Side-chain replacements in a minibinder against a bacterial GNAT acetyltransferase

The target is a bacterial N-acetyltransferase of the GNAT family. Its binding site spans helices, strands and loops, and mixes hydrophobic, polar and charged side chains.

Target sequence: MEVQYKVLKAEDSRAYRELRLESLRKNPEAFGSDYQTQSQLSKLFFEEVLETGSRNHVVLGALCEGKLVGLCGLLSQGQAQSLELVQMFVAPECRGQSIGKALLSKAESILQSRHEDSLTLTVYTDNEAAIRSYESFGFTRVLQHDNEITMKFQPETS

The binder has 64 residues, arranged as two helices and a tail.

Starting sequence: MTREEGKARRRERMNKESEARLVELRAELKEAEEAGDEERYEVVADLIRLYEHKPEFPNDFVGH

Structure prediction before any mutation:
Amino acid sequence: MEVQYKVLKAEDSRAYRELRLESLRKNPEAFGSDYQTQSQLSKLFFEEVLETGSRNHVVLGALCEGKLVGLCGLLSQGQAQSLELVQMFVAPECRGQSIGKALLSKAESILQSRHEDSLTLTVYTDNEAAIRSYESFGFTRVLQHDNEITMKFQPETS
Amino acid sequence: MTREEGKARRRERMNKESEARLVELRAELKEAEEAGDEERYEVVADLIRLYEHKPEFPNDFVGH
């Protein structure tokens, strides 16, 4: 089964909203946001980012047979030296195909074209599978606050 | 700590940080506008949107 990866654009905003809300409904334990609150918003944050053509933030998508099945947001933090990876999700029917790893590789590629020198993310301490997956990709743990771990990935510059 | 207690603490922490940061960013937006610095204005405006929504964007990973 072939999976395509792309930077989402304005025409993808509806598909983004649908998959993001699905992620909150199907895997609420993985996210700090909740489905009820987010579904009531007229526009989600990245939905508006896509529709307004933000130059700073990036939304990545994985498509299987033309259907959006994976997503990952990259938040600019201005002059900070890191780009924050958020909202990583792969639809359950498409898991086991390394889509999450491919989205991380795409994020690394995006990072290399930008002024930031690292990726950061936050994951719940009890999400051991996700922590191992990020460590396997090359993230290291840099900070823990309550039940959240901040991890960082610093790629080679060559 | 329960999952709900953790979410509440994160929300409160992020709200406090966002409010402080927003004061600084709104002043910077005004400075960019007065200087006619269109590029800086757009960067700061996007940051303001980030901080206005930050309690709604906890990072996570799913897909295993």

Every structure and effect on binding here comes from prediction, so each is presumably a reasonable guess, but none is a measurement. Each variant is made from and compared with the working design, the best so far. Replacements always refer to the binder.

1. What happens when N59Y puts an aromatic ring in the tail, where Asn59 rests against target Val86? Result: The modelled interface holds steady, and the replacement is not kept. Tyr59 lies against target Leu75 and Glu84, while binder Phe57 and Asp60 pick up contacts with target Phe46 and Gly32, respectively. The new arrangement may simply be worth as much as the old.

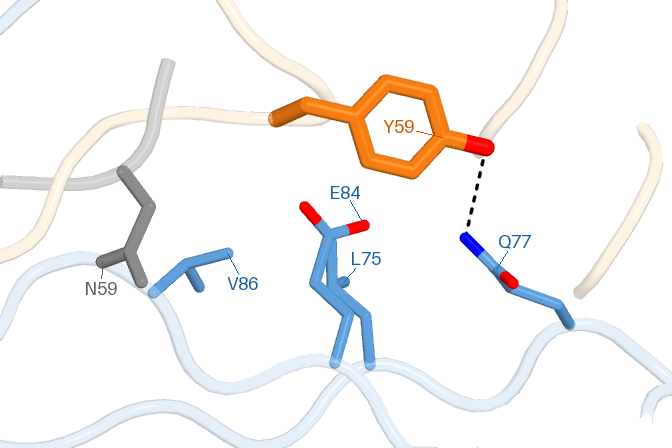
N59Y near target Leu75, Gln77, Glu84 and Val86, with the old binder laid onto the new pose, the old side chain gray, the new orange and target residues blue. Dashes in these pictures mark polar contacts in a single prediction; the text follows the consensus of the predictions, so the two can differ.

2. Binder Lys7, in the first helix, touches target Gly32. In the second, Asp46 hydrogen-bonds to target Ser54 and Asn56, and His53 meets target Phe45. What do K7L, D46Q and H53Y do together? Result: The modelled interface deteriorates, and all three are dropped. The binder cannot be placed reliably, so its new contacts are unknown. Disturbing the short aspartate's hydrogen bonds is one possible cause, but no replacement can be singled out.

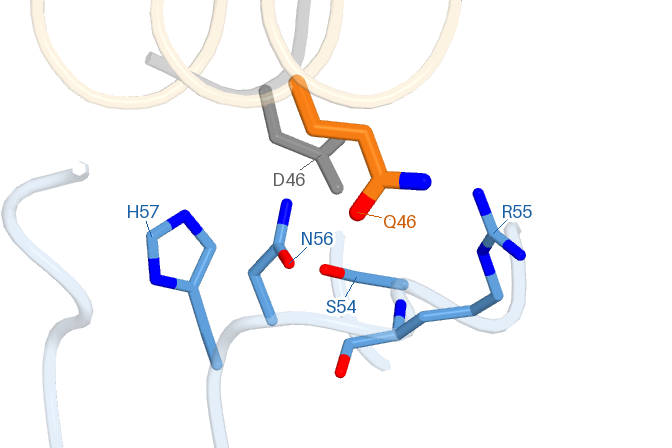
D46Q laid onto the earlier pose, beside target Ser54, Arg55, Asn56 and His57.

3. Arg9, in the binder's first helix, forms a salt bridge with target Asp146. How does R9K fare? Result: Little changes in the modelled interface, and arginine stays. Lysine makes the same bridge, suggesting that either positive side chain suits this acidic loop.

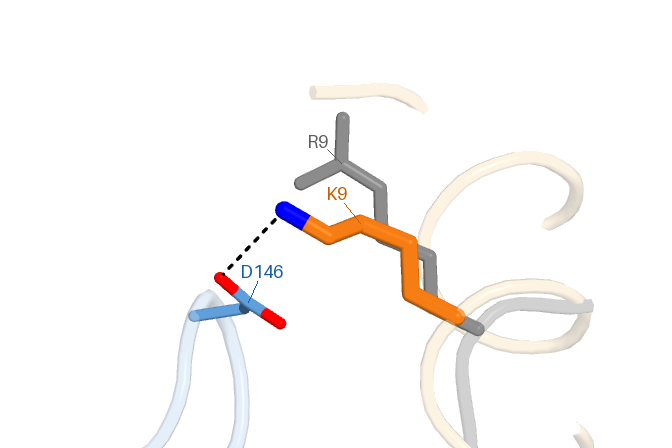
R9K beside target Asp146.

4. In the binder's tail, Phe61 contacts target Met88, Gly100, Ala130, Ser133 and Tyr134. What follows when F61I trades the ring for a branched chain? Result: The modelled interface is about level, so Phe61 remains. Isoleucine keeps target Met88 and Tyr134 and reaches Leu85, Leu121, Thr122 and Val123. One set of largely hydrophobic contacts apparently substitutes for another.

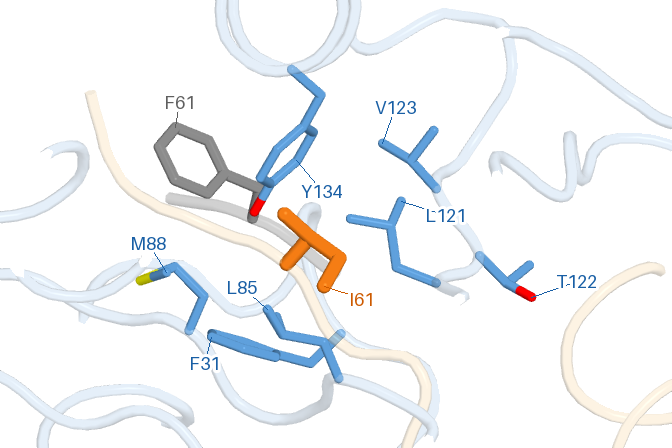
F61I among target Leu85, Met88, Leu121, Val123 and Tyr134.

5. What does N59F, a ring without tyrosine's hydroxyl, do where binder Asn59 meets target Val86? Result: Again the modelled interface is essentially unchanged, and the working design stands. Phenylalanine finds target Leu75, as tyrosine does, so reaching that leucine seems insufficient by itself.

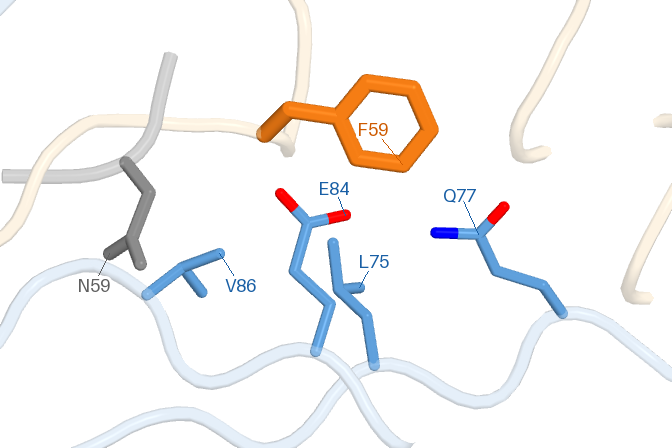
N59F near target Leu75, Gln77, Glu84 and Val86, with the old binder laid onto the new pose.

6. Binder Asn15, in the first helix, has no lasting target contact; Leu47, in the second, touches target Gln77 and Gly78; and Asn59 meets target Val86. What comes of combining N15H, L47Y and N59Y? Result: The modelled interface improves, and all three enter the working design. The pose shifts, with Tyr47 spreading across target Asn56, His57, Ser76, Gln77 and Gly78 and hydrogen-bonding to Ser76. His15 finds no steady partner, Tyr59 meets target Leu75, and binder Asp60 gains a salt bridge to target Arg20 and a hydrogen bond to the target's Ser33 backbone. Since N59Y alone is neutral, Tyr47 is a plausible contributor, its broad ring and hydroxyl suiting these polar loops, but its effect is not isolated.

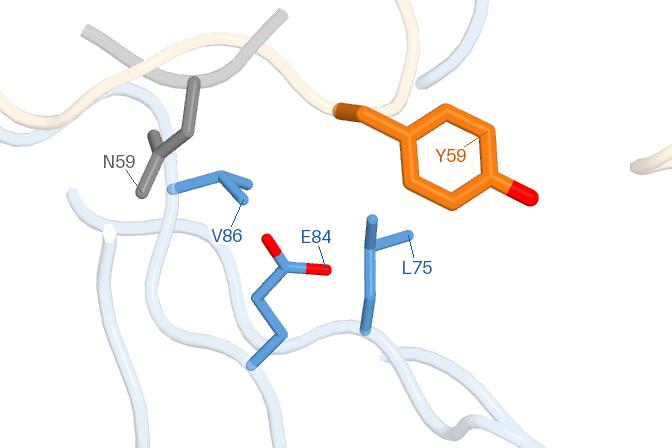
N59Y near target Leu75, Glu84 and Val86, with the old binder laid onto the new pose.

7. The binder's terminal His64 only grazes target Met88, Gly100, Ser133 and Tyr134. What is the effect of H64Q? Result: The modelled interface neither improves nor deteriorates appreciably, and histidine stays. Glutamine brushes target Arg95, and binder Val62 loses its backbone hydrogen bond with target Thr122. Neither side chain at the tip appears to be an anchor in this pose.

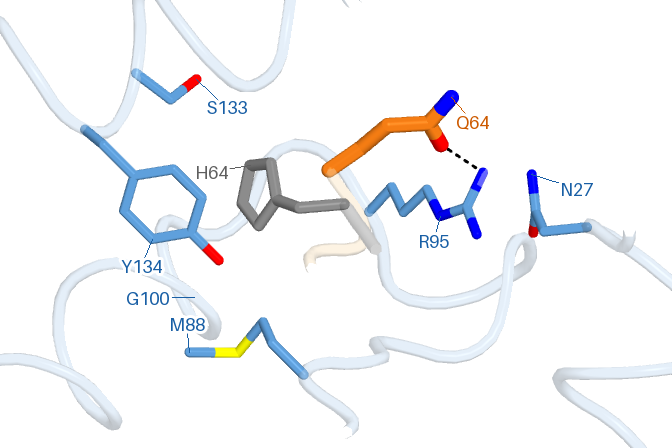
H64Q with target Met88, Arg95, Gly100, Ser133 and Tyr134.

8. Binder Phe57, in the tail, leans on target Gln38 and Leu41. What if F57H makes this ring smaller and more polar? Result: This improves the modelled interface, and F57H is carried forward. The histidine retains target Leu41 as the pose shifts. Binder Arg9 settles against target Asp146, Arg13 forms a salt bridge with that aspartate, and binder Asp46 presses against target Ser54. Binder Tyr59 and Asp60 give up some contacts. The benefit may come from reseating the helices more than from any local interaction.

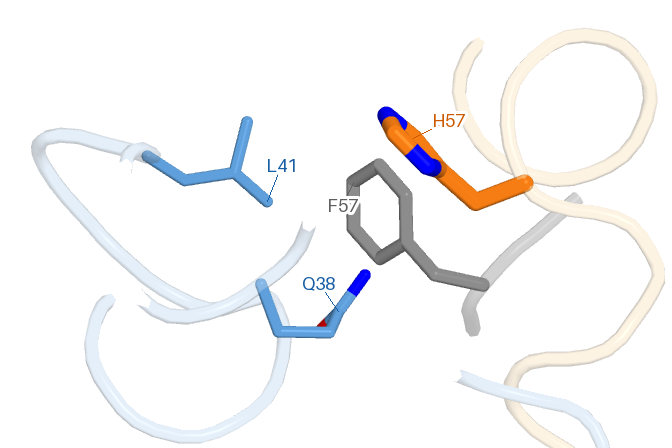
F57H beside target Gln38 and Leu41, with the old binder laid onto the new pose.

9. Pro55, late in the binder's second helix, has no consistent contact with the target. What does P55Y do? Result: The modelled interface improves, and Tyr55 joins the working design. It has no steady target partner either, so contacts do not explain the gain. Removing proline's backbone constraint might help the neighboring tail settle.

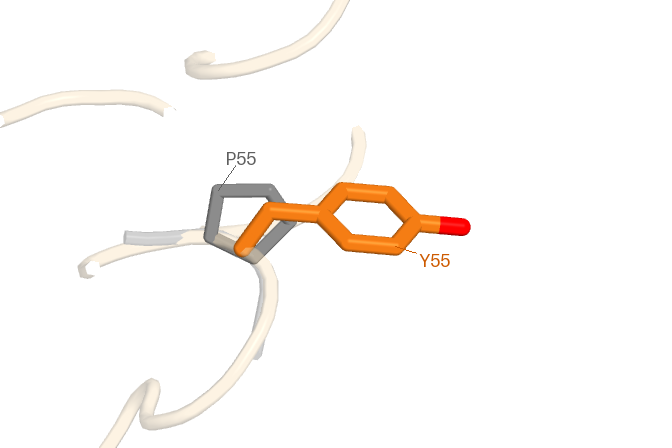
P55Y, with no target residue close enough to draw.

10. Arg3, in the binder's first helix, hydrogen-bonds to the backbone of target Glu29 and lies against target Tyr124. How does R3K compare? Result: The modelled interface is much the same, and Arg3 is retained. Lysine only skims target Glu29, so arginine's contacts may contribute little, or a new bond from the binder's Asp60 backbone to target Arg20 may compensate.

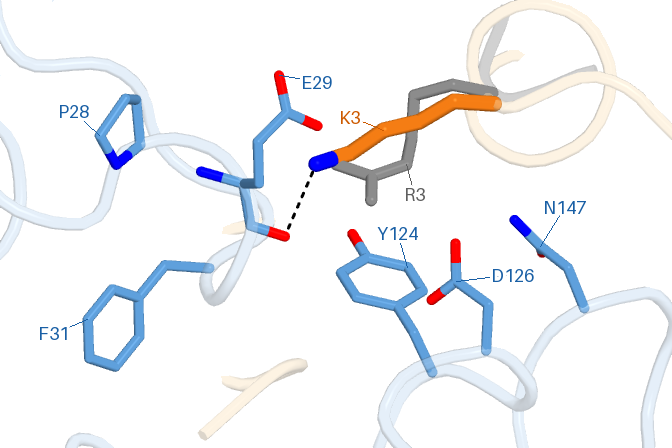
R3K near target Glu29, Tyr124 and Asp126.

11. Binder Leu50, in the second helix, sits against target Phe45, His57 and Leu75. What happens with the more flexible side chain of L50M? Result: No real change appears in the modelled interface, and leucine stays. Methionine touches the same residues, probably because it is similarly sized and hydrophobic.

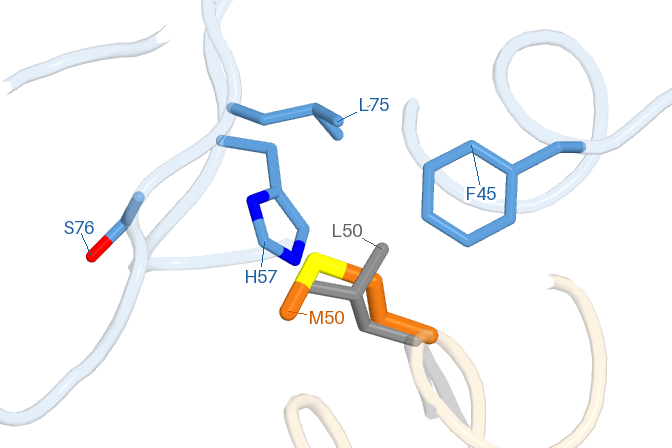
L50M beside target Phe45, His57, Leu75 and Ser76.

12. Thr2, just before the binder's first helix, lightly brushes target Asn147. Does removing a methyl group through T2S matter? Result: The modelled interface stays level, and the replacement is set aside. Serine makes no lasting contact, suggesting that there is little here to lose.

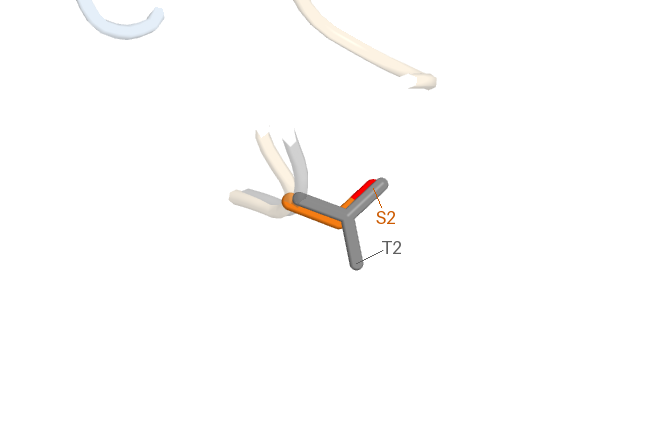
T2S, with no target residue near enough to show.

13. Binder Lys7 now only grazes target Gly32. What follows when K7Q removes its charge? Result: The modelled interface is about as before, so lysine remains. Glutamine brushes the same glycine, and the charge appears dispensable.

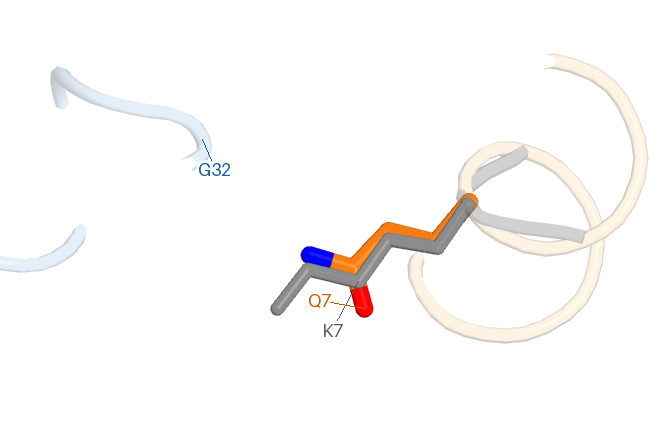
K7Q beside target Gly32.

14. In the binder's first helix, Gly6 skims target Asn147 and Arg9 pairs with target Asp146, while in the second Leu50 meets target Phe45, His57 and Leu75. What do the rings of G6H, R9Y and L50Y bring? Result: The modelled interface deteriorates sharply, and none is kept. His6 hydrogen-bonds to target Asp146, Tyr9 touches target His145 and Asp146, and Tyr50 keeps leucine's neighbors while bonding to target Glu84. However, the salt bridges from binder positions 9 and 13 to Asp146 vanish, as does that from binder Glu39 to target Arg55. Lost charge pairing and added bulk probably outweigh the new bonds, though the blame cannot be apportioned.

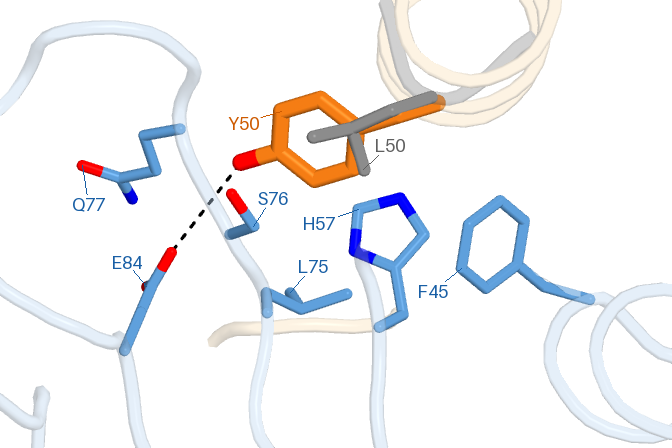
L50Y among target Phe45, His57, Leu75 and Glu84.

15. Binder Gly6 grazes target Asn147, and Arg49, in the second helix, brushes target Phe45, Glu48 and Thr52. In the tail, Asp60 forms a salt bridge with target Arg20 and hydrogen-bonds to target Ser33 and Gln87. How do G6S, R49E and D60P fare together? Result: A large deterioration of the modelled interface follows, and the working design stands. No dependable placement emerges, so explanations are tentative. Proline removes Asp60's charge and restricts the backbone, while Glu49 might repel target Glu48.

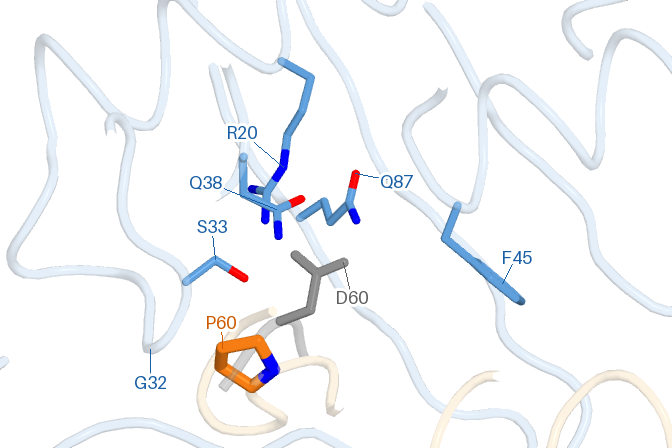
D60P laid onto the earlier pose, near target Arg20, Ser33 and Gln87.

16. What does D60A do alone, where binder Asp60 engages target Arg20, Ser33 and Gln87? Result: The modelled interface deteriorates, and aspartate stays. Alanine makes only glancing contact with those partners. This single replacement suggests that the carboxylate matters, since a methyl group can neither pair with arginine nor accept hydrogen bonds.

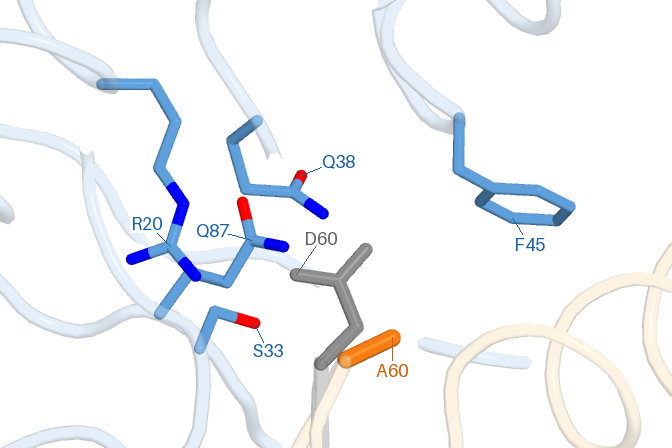
D60A near target Arg20, Ser33 and Gln87.

The best design carries N15H, L47Y, P55Y, F57H and N59Y. Its modelled interface improves greatly over the start and is predicted with confidence.

Final sequence: MTREEGKARRRERMHKESEARLVELRAELKEAEEAGDEERYEVVADYIRLYEHKYEHPYDFVGH

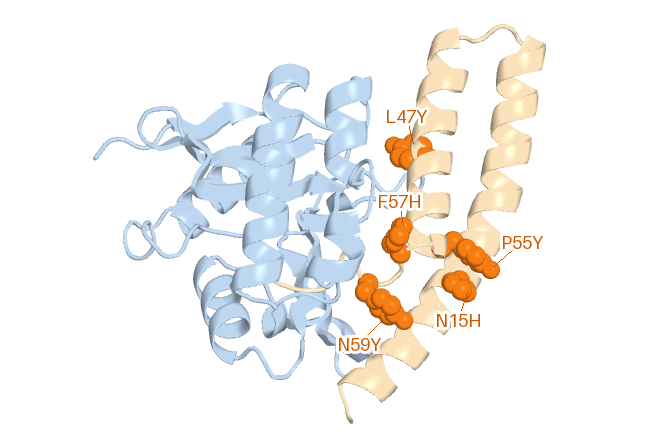
The final complex, with the target pale blue, the binder pale orange and side chains that differ from the start as orange spheres.

What, then, does this target want? Along the binder's first helix, the predictions favor positive side chains at 9, 10 and 13, facing target Asp146 and Glu148, with lysine also serving at 9. Along the second, they favor a nonpolar leucine or methionine at 50 against target Phe45 and Leu75. Binder Asp46 and Tyr47 supply hydrogen bonds to the target's loops, though both positions are changed only in combinations.

In and beside the binder's tail, the predictions favor tyrosine over proline at 55, histidine over phenylalanine at 57, and aspartate at 60 facing target Arg20, while either hydrophobic residue tried at 61 serves. They argue against removing the Asp60 carboxylate and, less specifically, against combinations that replace binder Asp46, reverse the charge at 49, or trade salt bridges for bulky rings.